# Nanobody substitutions against the Klebsiella pneumoniae urea ABC transporter

Target sequence (possibly a single domain of the protein): MQTIDIGILLSTEGTYSHLANSTLLGARHALEEINADPAYPFQLRARHINPAGELAAYSEAVSTFIAHGIRHIFGTITSASRKEIIPDLEQHNLLLWYGCPYEGFESCEQVVYLGGCPNQTLLPLLRLALDMFGIAPG

Starting nanobody, the binder, numbered sequentially along the chain: EVKLVESGGGLVQPGGSLRLSCAASGSISSFDSMGWYRQTPGKQRDLVADIYRDGDIKYGDSVKGRFTISRDNTKNTVYLQMNSLKPEDTAVYYCYGFKFLEGSYWGQGTQVTVSS

Structure prediction before any mutation:
Amino acid sequence: MQTIDIGILLSTEGTYSHLANSTLLGARHALEEINADPAYPFQLRARHINPAGELAAYSEAVSTFIAHGIRHIFGTITSASRKEIIPDLEQHNLLLWYGCPYEGFESCEQVVYLGGCPNQTLLPLLRLALDMFGIAPG
Amino acid sequence: EVKLVESGGGLVQPGGSLRLSCAASGSISSFDSMGWYRQTPGKQRDLVADIYRDGDIKYGDSVKGRFTISRDNTKNTVYLQMNSLKPEDTAVYYCYGFKFLEGSYWGQGTQVTVSS
């Protein structure tokens, strides 16, 4: 059974803390649902980091995810936090699965723009990521 | 609420060994993973070793083959056996634990110095 490590990068302190906490709860339910489904030949294991609204802490979090072998990151919320990590995503060939609305003028190969409410979209995002990279359920 | 206390640091010659211990004030089986990070002045903390609830282990590239992480759930303690130590292993070593939804818990750190 293959284990796939993913990162969740959301500030659970500050202006969007309610949305971030709701999204983390949704992530737990999504992970449990996927991990209980025998059609998937893998198990998901998530690590979340709270940058507490500090932009520099977002870059530090990406470095931590890299150290744990994480290549798929789900988050962020604000445009500033997303833009802060784009250089790291490009340099290390990581994917950010971004579920919040964005301004529409950014194009980065490492960002998947889904344009939804993160607390209701994490499971579809996980399934889409798995399908796009050929790790499909049976 | 859970307190992590490191011990076992010190001064050692290159090629030597040390064993670090991290005692938890509560059950370590409640963590999704536990492990060790290290930090030199002016740098970010680097992963040394991480052990997951299911027994899976990850090591930082620079320590693979030289360091071994283990745990004893009955003593609520995580260990780091450090062999073949090099001067570049000099750092403050932090015990850490991770729980999903709660985040990370950190110890106070213990200094390891590898010098002739």

All structures and effects on binding described here are computed, and none has been measured.

## The binder loops facing Arg47 and His48

Design 1 introduces Phe98Tyr in the binder's CDR3, where Phe98 rests against target Arg47 and His48. It is predicted to bind better than the starting nanobody and becomes the baseline. Tyr98 keeps the Arg47 contact and hydrogen-bonds to the His48 backbone, while binder Leu101 loses its backbone hydrogen bond to His48. The added hydroxyl probably anchors the ring to the target strand.

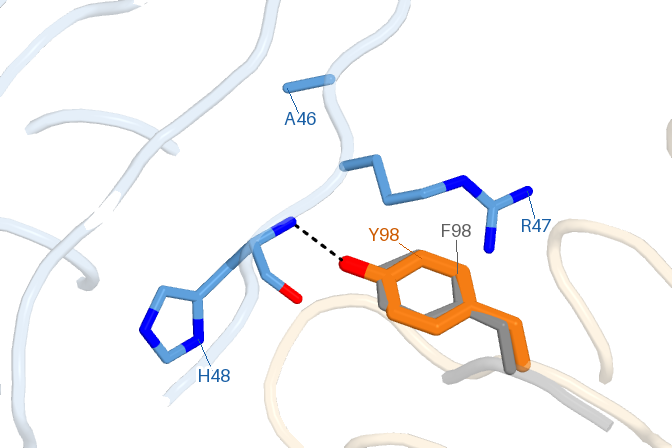
Phe98Tyr beside target Ala46, Arg47 and His48, with the old side chain gray, the new one orange and target residues blue. Throughout, dashed lines are the polar contacts of just the one model drawn; the text goes by what most predictions agree on, which may be fewer bonds.

Design 2 is Asp50Leu + Asp56Tyr + Tyr98Glu. In CDR2, Asp50 forms a salt bridge with target Arg47 and a hydrogen bond with His68, and Asp56 pairs with target Arg45; Tyr98 lies against Arg47. The design scores far below the baseline, and the model cannot place it reliably. Losing two salt bridges and an aromatic contact together may be too costly.

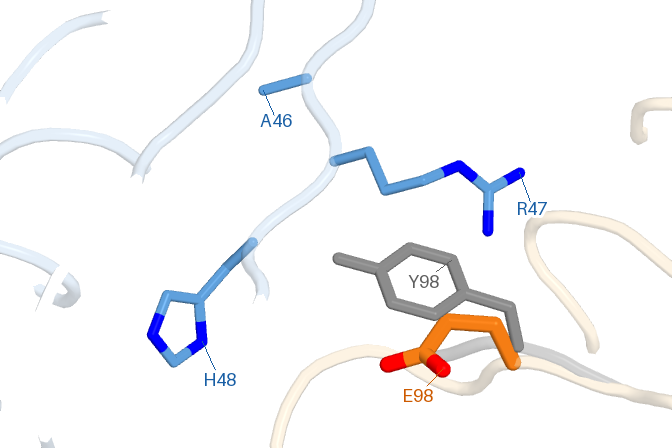
Tyr98Glu overlaid on the earlier pose, with target Ala46, Arg47 and His48.

Design 3 combines Ser33Asn + Tyr52Leu + Leu101Ile. Ser33, in CDR1, hydrogen-bonds to target Arg47, Tyr52 leans on target Arg45, and Leu101 touches helical Leu24 and Arg28. Predicted binding is much worse, with no dependable binding mode. Charge is unchanged, so side-chain shape may matter, perhaps the flat ring that Tyr52 offers the arginine.

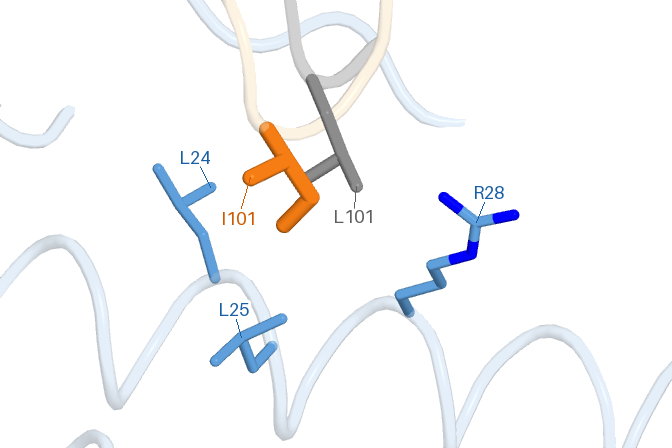
Leu101Ile near target Leu24, Leu25 and Arg28.

In design 4, Asp50Tyr + Asp54Ser + Leu101Phe alters the binder's contacts with target Arg47 and His68, Arg45, and Leu24 and Arg28, respectively. By the model, it is far less likely to bind, and its placement is uncertain. Two acidic partners of the arginines are gone, and a tyrosine may be too bulky at position 50.

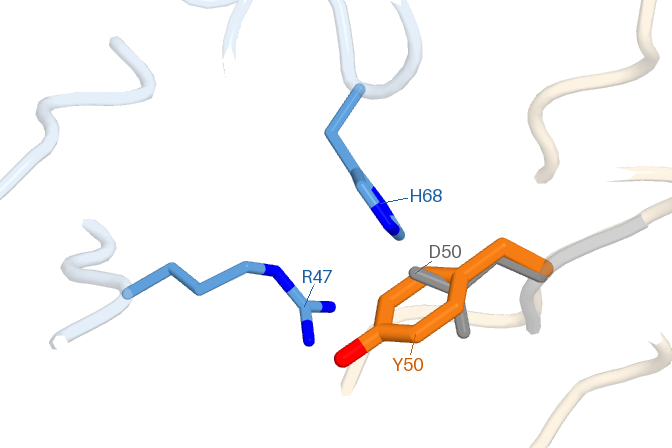
Asp50Tyr superimposed on the earlier pose, next to target Arg47 and His68.

Design 5, Ser33Gly + Asp50Val + Tyr98Phe, replaces three residues that all contact target Arg47. The set is predicted to be strongly deleterious and gives no trustworthy complex. Undoing design 1 plausibly contributes, as does removing both polar partners of Arg47 without a replacement.

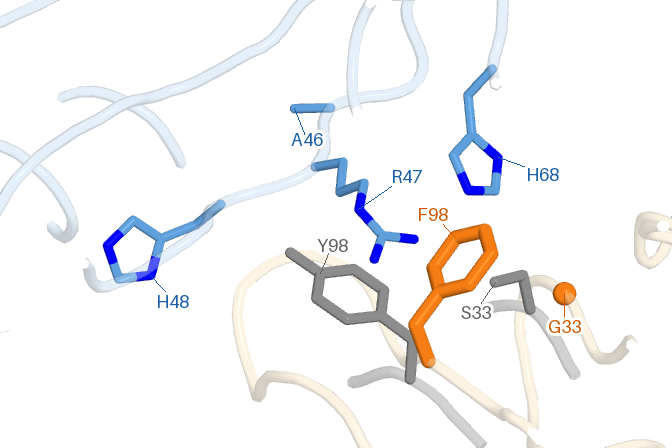
Tyr98Phe and Ser33Gly with target Ala46, Arg47, His48 and His68.

## The edge of CDR1 and the length of CDR3

Design 6 makes the single substitution Ser29Ala at a CDR1 position with no persistent target contact. It is predicted to be neutral and is not retained. Ala29 also stays clear of the target, which probably explains the indifference.

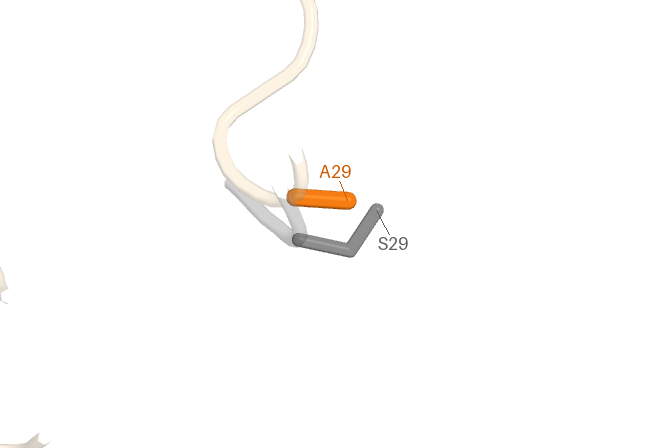
Ser29Ala, with no target residue near enough to draw.

Design 7 changes CDR3 with Tyr96Leu + Tyr98His + Phe100Glu. Tyr96 grazes target Arg47 and His68, Tyr98 holds Arg47 and the His48 backbone, and Phe100 sits against Ile8, Arg28 and Ala46. The design scores about level with the baseline, which is kept.

Leu96 only brushes Arg47, His98 lies against Arg47 and His48, and Glu100 hydrogen-bonds to the Ala46 backbone and, through its own backbone, to that of His48. In the framework, binder Tyr37 gains a contact with target Thr64, and binder Arg45 gains a salt bridge and a backbone hydrogen bond with target Glu60. Leu101 leaves target Leu24. The new polar contacts seem to offset the lost hydrophobic packing.

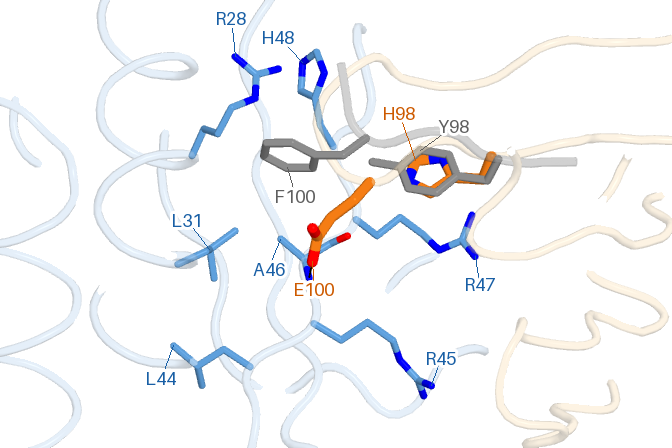
Phe100Glu and Tyr98His among target Arg28, Leu31 and Leu44 through His48.

Design 8 is Asp56Phe + Tyr98Lys + Phe100Tyr, affecting the salt bridge to target Arg45, the ring on Arg47 and the packing around Ile8. It is predicted to destabilize the complex severely, and no convincing arrangement emerges. Removing an acid while placing a lysine beside Arg47 probably suits this positively charged strand poorly.

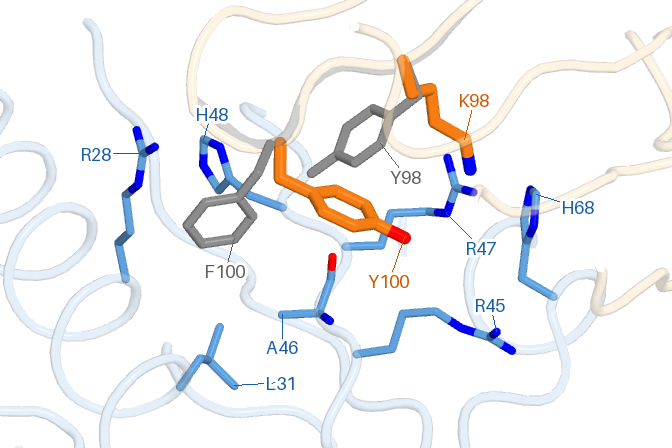
Phe100Tyr and Tyr98Lys overlaid on the earlier pose, with target Arg28, Leu31, Arg45 through His48, and His68.

Design 9 carries Ser30Ile + Asp50Ala + Ser104Asp. Neither serine makes a lasting target contact, whereas Asp50 engages target Arg47 and His68. The combination is predicted to be beneficial, and all three substitutions enter the baseline.

Asp104 now forms a salt bridge with Arg47 from CDR3. Ala50 only skims His68, binder Tyr52 gains a hydrogen bond to that histidine, and Ile30 remains off the interface. Asp50 is thus dispensable here, perhaps because another acid takes over and the small alanine leaves room for Tyr52. The individual contributions are not separated.

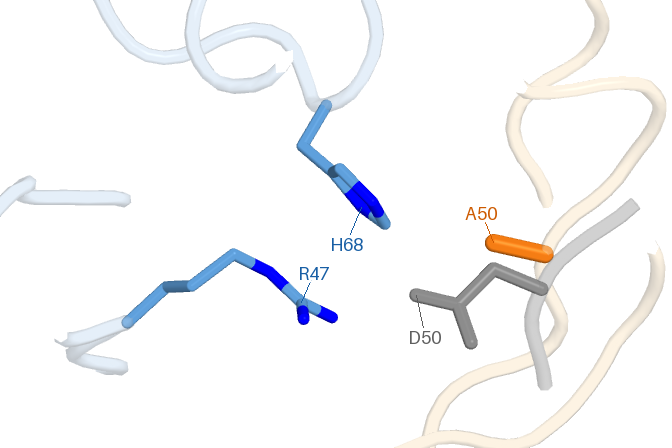
Asp50Ala beside target Arg47 and His68.

## CDR2 and the target's Arg45

Design 10 introduces Ser33Tyr + Tyr52Asp + Tyr96Glu. Ser33 hydrogen-bonds to target Arg47, Tyr52 spans target Arg45 and His68, and Tyr96 lightly touches Arg47 and His68. It is predicted to bind much worse. Tyr33 and Asp52 both contact Arg45, the latter through a salt bridge, and Glu96 pairs with Arg47. However, Asp54 and Asp56 lose their salt bridges to Arg45, so the new acid appears to displace existing partners.

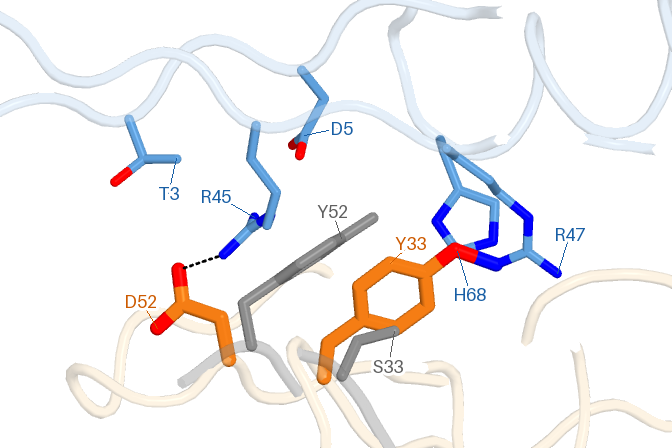
Ser33Tyr and Tyr52Asp with target Thr3, Asp5, Arg45, Arg47 and His68.

Design 11 applies Tyr52Glu alone to the ring between target Arg45 and His68. The result falls far below the baseline in the model. Glu52 forms a salt bridge with Arg45, but the hydrogen bond to His68 disappears, as does the Asp104 salt bridge with Arg47. This isolated substitution suggests that the tyrosine's shape and reach matter more than another charge pair.

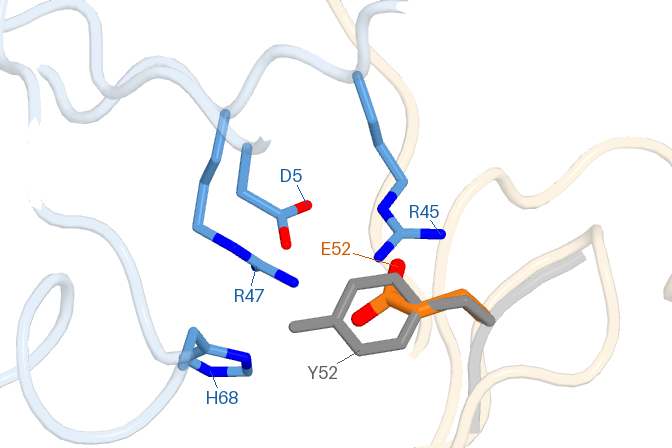
Tyr52Glu among target Asp5, Arg45, Arg47 and His68.

Design 12 is Tyr52Lys + Asp56Thr + Phe100Lys. Tyr52 contacts target Arg45 and His68, Asp56 pairs with Arg45 while lying near the like-charged Asp5, and Phe100 fits against Ile8, Arg28, Leu31 and Ala46. Binding becomes far less likely by the model, which finds no reliable orientation. Two rings and an acid are lost, and both lysines would probably face arginines.

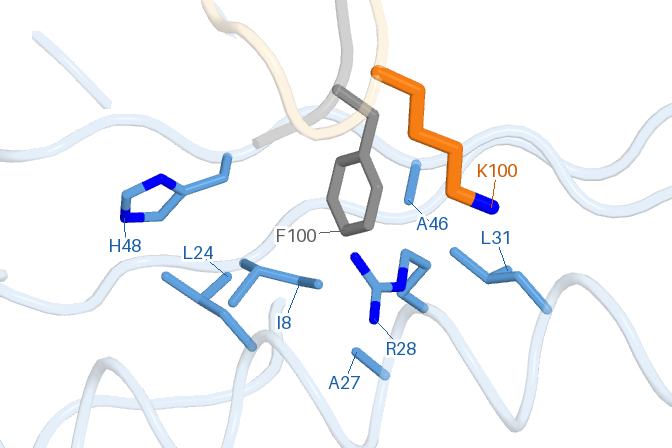
Phe100Lys superimposed on the earlier pose, with target Ile8, Leu24, Ala27, Arg28, Leu31, Ala46 and His48.

In design 13, Asp54Thr replaces an acid that hydrogen-bonds to target Thr3 and forms a salt bridge with Arg45. Predicted binding is essentially unchanged, and the baseline keeps Asp54. Thr54 hydrogen-bonds to Arg45, which may suffice while Asp56 supplies a negative charge nearby.

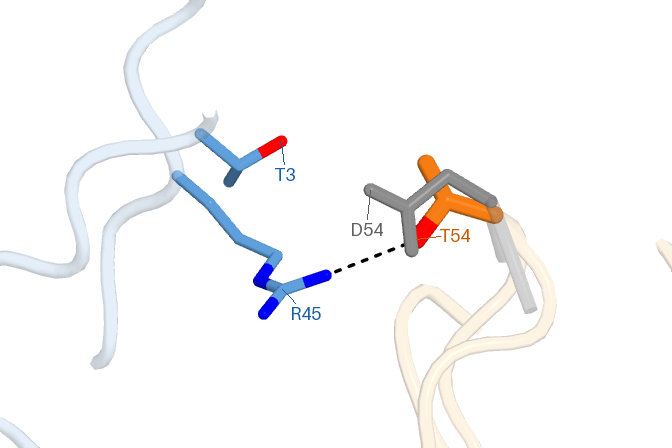
Asp54Thr next to target Thr3 and Arg45.

## The helical surfaces around Leu24 and His68

Design 14 makes Leu101Phe, where the leucine touches target Leu24 and Arg28. The substitution is predicted to be neutral and is not carried forward. Phe101 keeps both contacts and adds Leu25, so this surface seems to accept a larger hydrophobic group without rewarding it. The result points toward the CDR2 substitutions as the main problem in design 4.

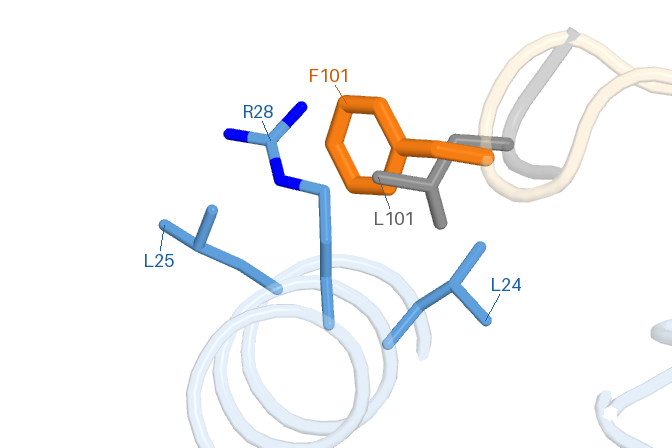
Leu101Phe against target Leu24, Leu25 and Arg28.

Design 15 combines Lys58Leu + Tyr98Leu + Phe100Asp. Lys58 rests on target His68 near the like-charged target Arg45, Tyr98 holds Arg47 and His48, and Phe100 occupies the patch around Ile8. It scores far below the baseline. The nanobody docks differently, with Leu58 against target Ile49, Phe65, His68 and Ile70, Leu98 against Leu24 and His48, and Asp100 paired with Arg28. Losing both CDR3 rings may release the original pose, and the new contacts apparently do not compensate.

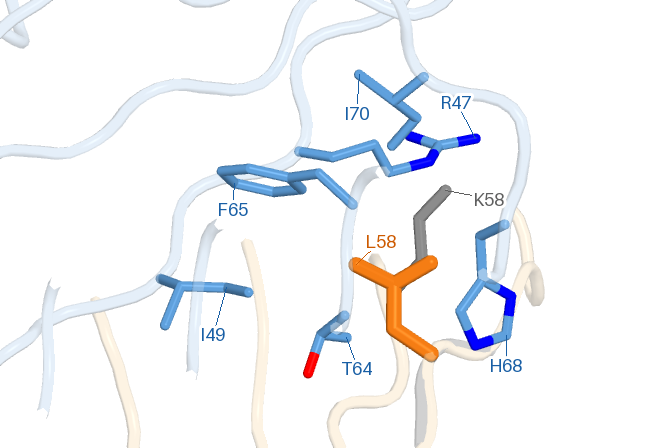
Lys58Leu with the old binder laid onto the new pose, near target Arg47, Ile49, Thr64, Phe65, His68 and Ile70.

Design 16, Tyr52Leu + Lys58Asn + Leu101Ile, alters two residues touching target His68 and one touching Leu24 and Arg28. A large destabilization is predicted, and the geometry of the complex is unresolved. It shares Tyr52Leu and Leu101Ile with design 3. Given design 11, loss of Tyr52 is the likelier cause, although the other substitutions may contribute.

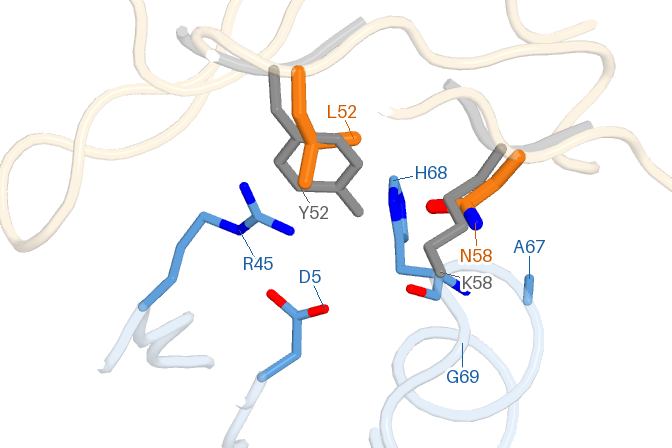
Lys58Asn and Tyr52Leu with target Asp5, Arg45, Ala67, His68 and Gly69.

## CDR1 and the target's Arg47

Design 17 is Ser29Ala + Ser33Asp + Glu102Ser. Ser33 hydrogen-bonds to target Arg47, while Ser29 and Glu102 have no consistent target contact. It scores above the baseline and replaces it, with all three substitutions retained. Asp33 forms a salt bridge with Arg47, joining Asp104, whereas Ala29 and Ser102 stay away from the target. The added charge pair is the most plausible explanation, since Ser29Ala was predicted neutral earlier, but it is not separated from Glu102Ser.

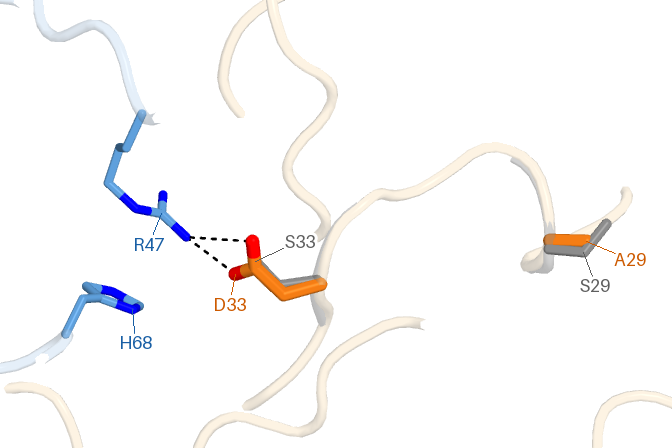
Ser33Asp and Ser29Ala, shown with target Arg47 and His68.

Design 18 carries Asp33Gln + Tyr52Asp + Leu101Asp, replacing a salt bridge to target Arg47, the ring between Arg45 and His68, and the contact with Leu24 and Arg28. It is predicted to bind far worse, without a credible docked structure, and the baseline stands. Three parts of the interface probably suffer together, including the hydrophobic Leu24, which would face a charge.

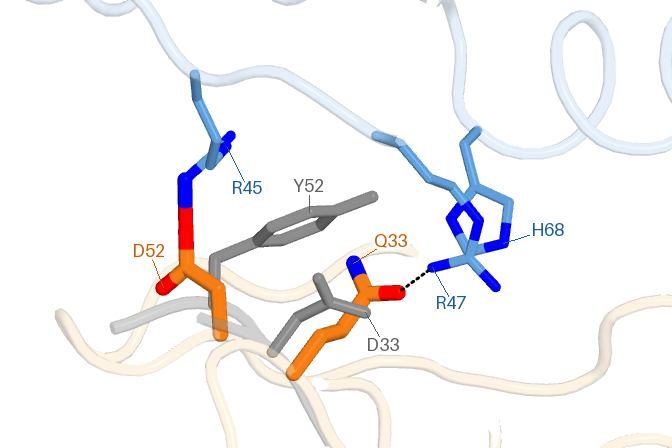
Asp33Gln and Tyr52Asp near target Arg45, Arg47 and His68.

## The interface as a whole

Design 17 is the best overall, predicted to bind far better than the starting nanobody and with a confidently modelled interface. It accumulates Ser29Ala + Ser30Ile + Ser33Asp + Asp50Ala + Phe98Tyr + Glu102Ser + Ser104Asp.

Final sequence: EVKLVESGGGLVQPGGSLRLSCAASGSIAIFDDMGWYRQTPGKQRDLVAAIYRDGDIKYGDSVKGRFTISRDNTKNTVYLQMNSLKPEDTAVYYCYGYKFLSGDYWGQGTQVTVSS

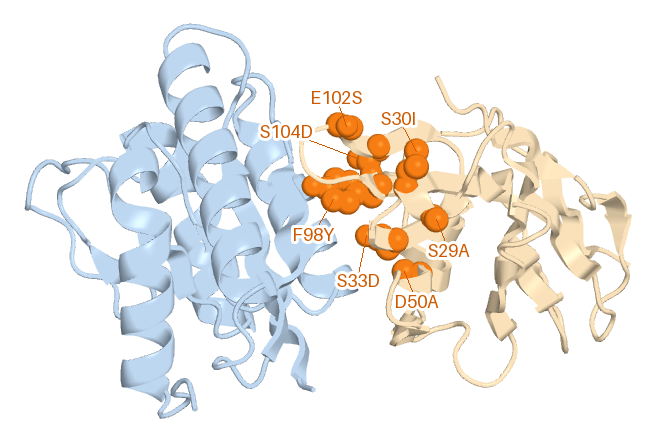
The final complex, with the target pale blue, the binder pale orange and side chains that differ from the start shown as orange spheres.

The predictions favor a binder that meets the target strand from Arg45 to His48 with both acids and aromatic rings. Target Arg47 is best served by Asp33 and Asp104, with Tyr98 lying against it and hydrogen-bonding to the His48 backbone. Target Arg45 pairs with Asp54 and Asp56, although threonine is tolerated at 54. Tyr52 links Arg45 to His68 beside a small residue at 50, and every design replacing it scores far lower.

On either side, Phe100 and Leu101 cover target Ile8, Leu24, Arg28 and Leu31, while framework Tyr37, Gln44 and Leu47 meet the helix bearing Glu60, Ala67 and His68. Position 101 accepts phenylalanine, and glutamate at 100 breaks even in one combination that gains other contacts.

The predictions argue against trading Tyr52 for an acid, even one that makes a salt bridge. Less certainly, because the substitutions come in groups, they disfavor lysines facing the target's arginines, side chains bulkier than aspartate at 50, non-aromatic residues at 98, and removing several arginine partners at once.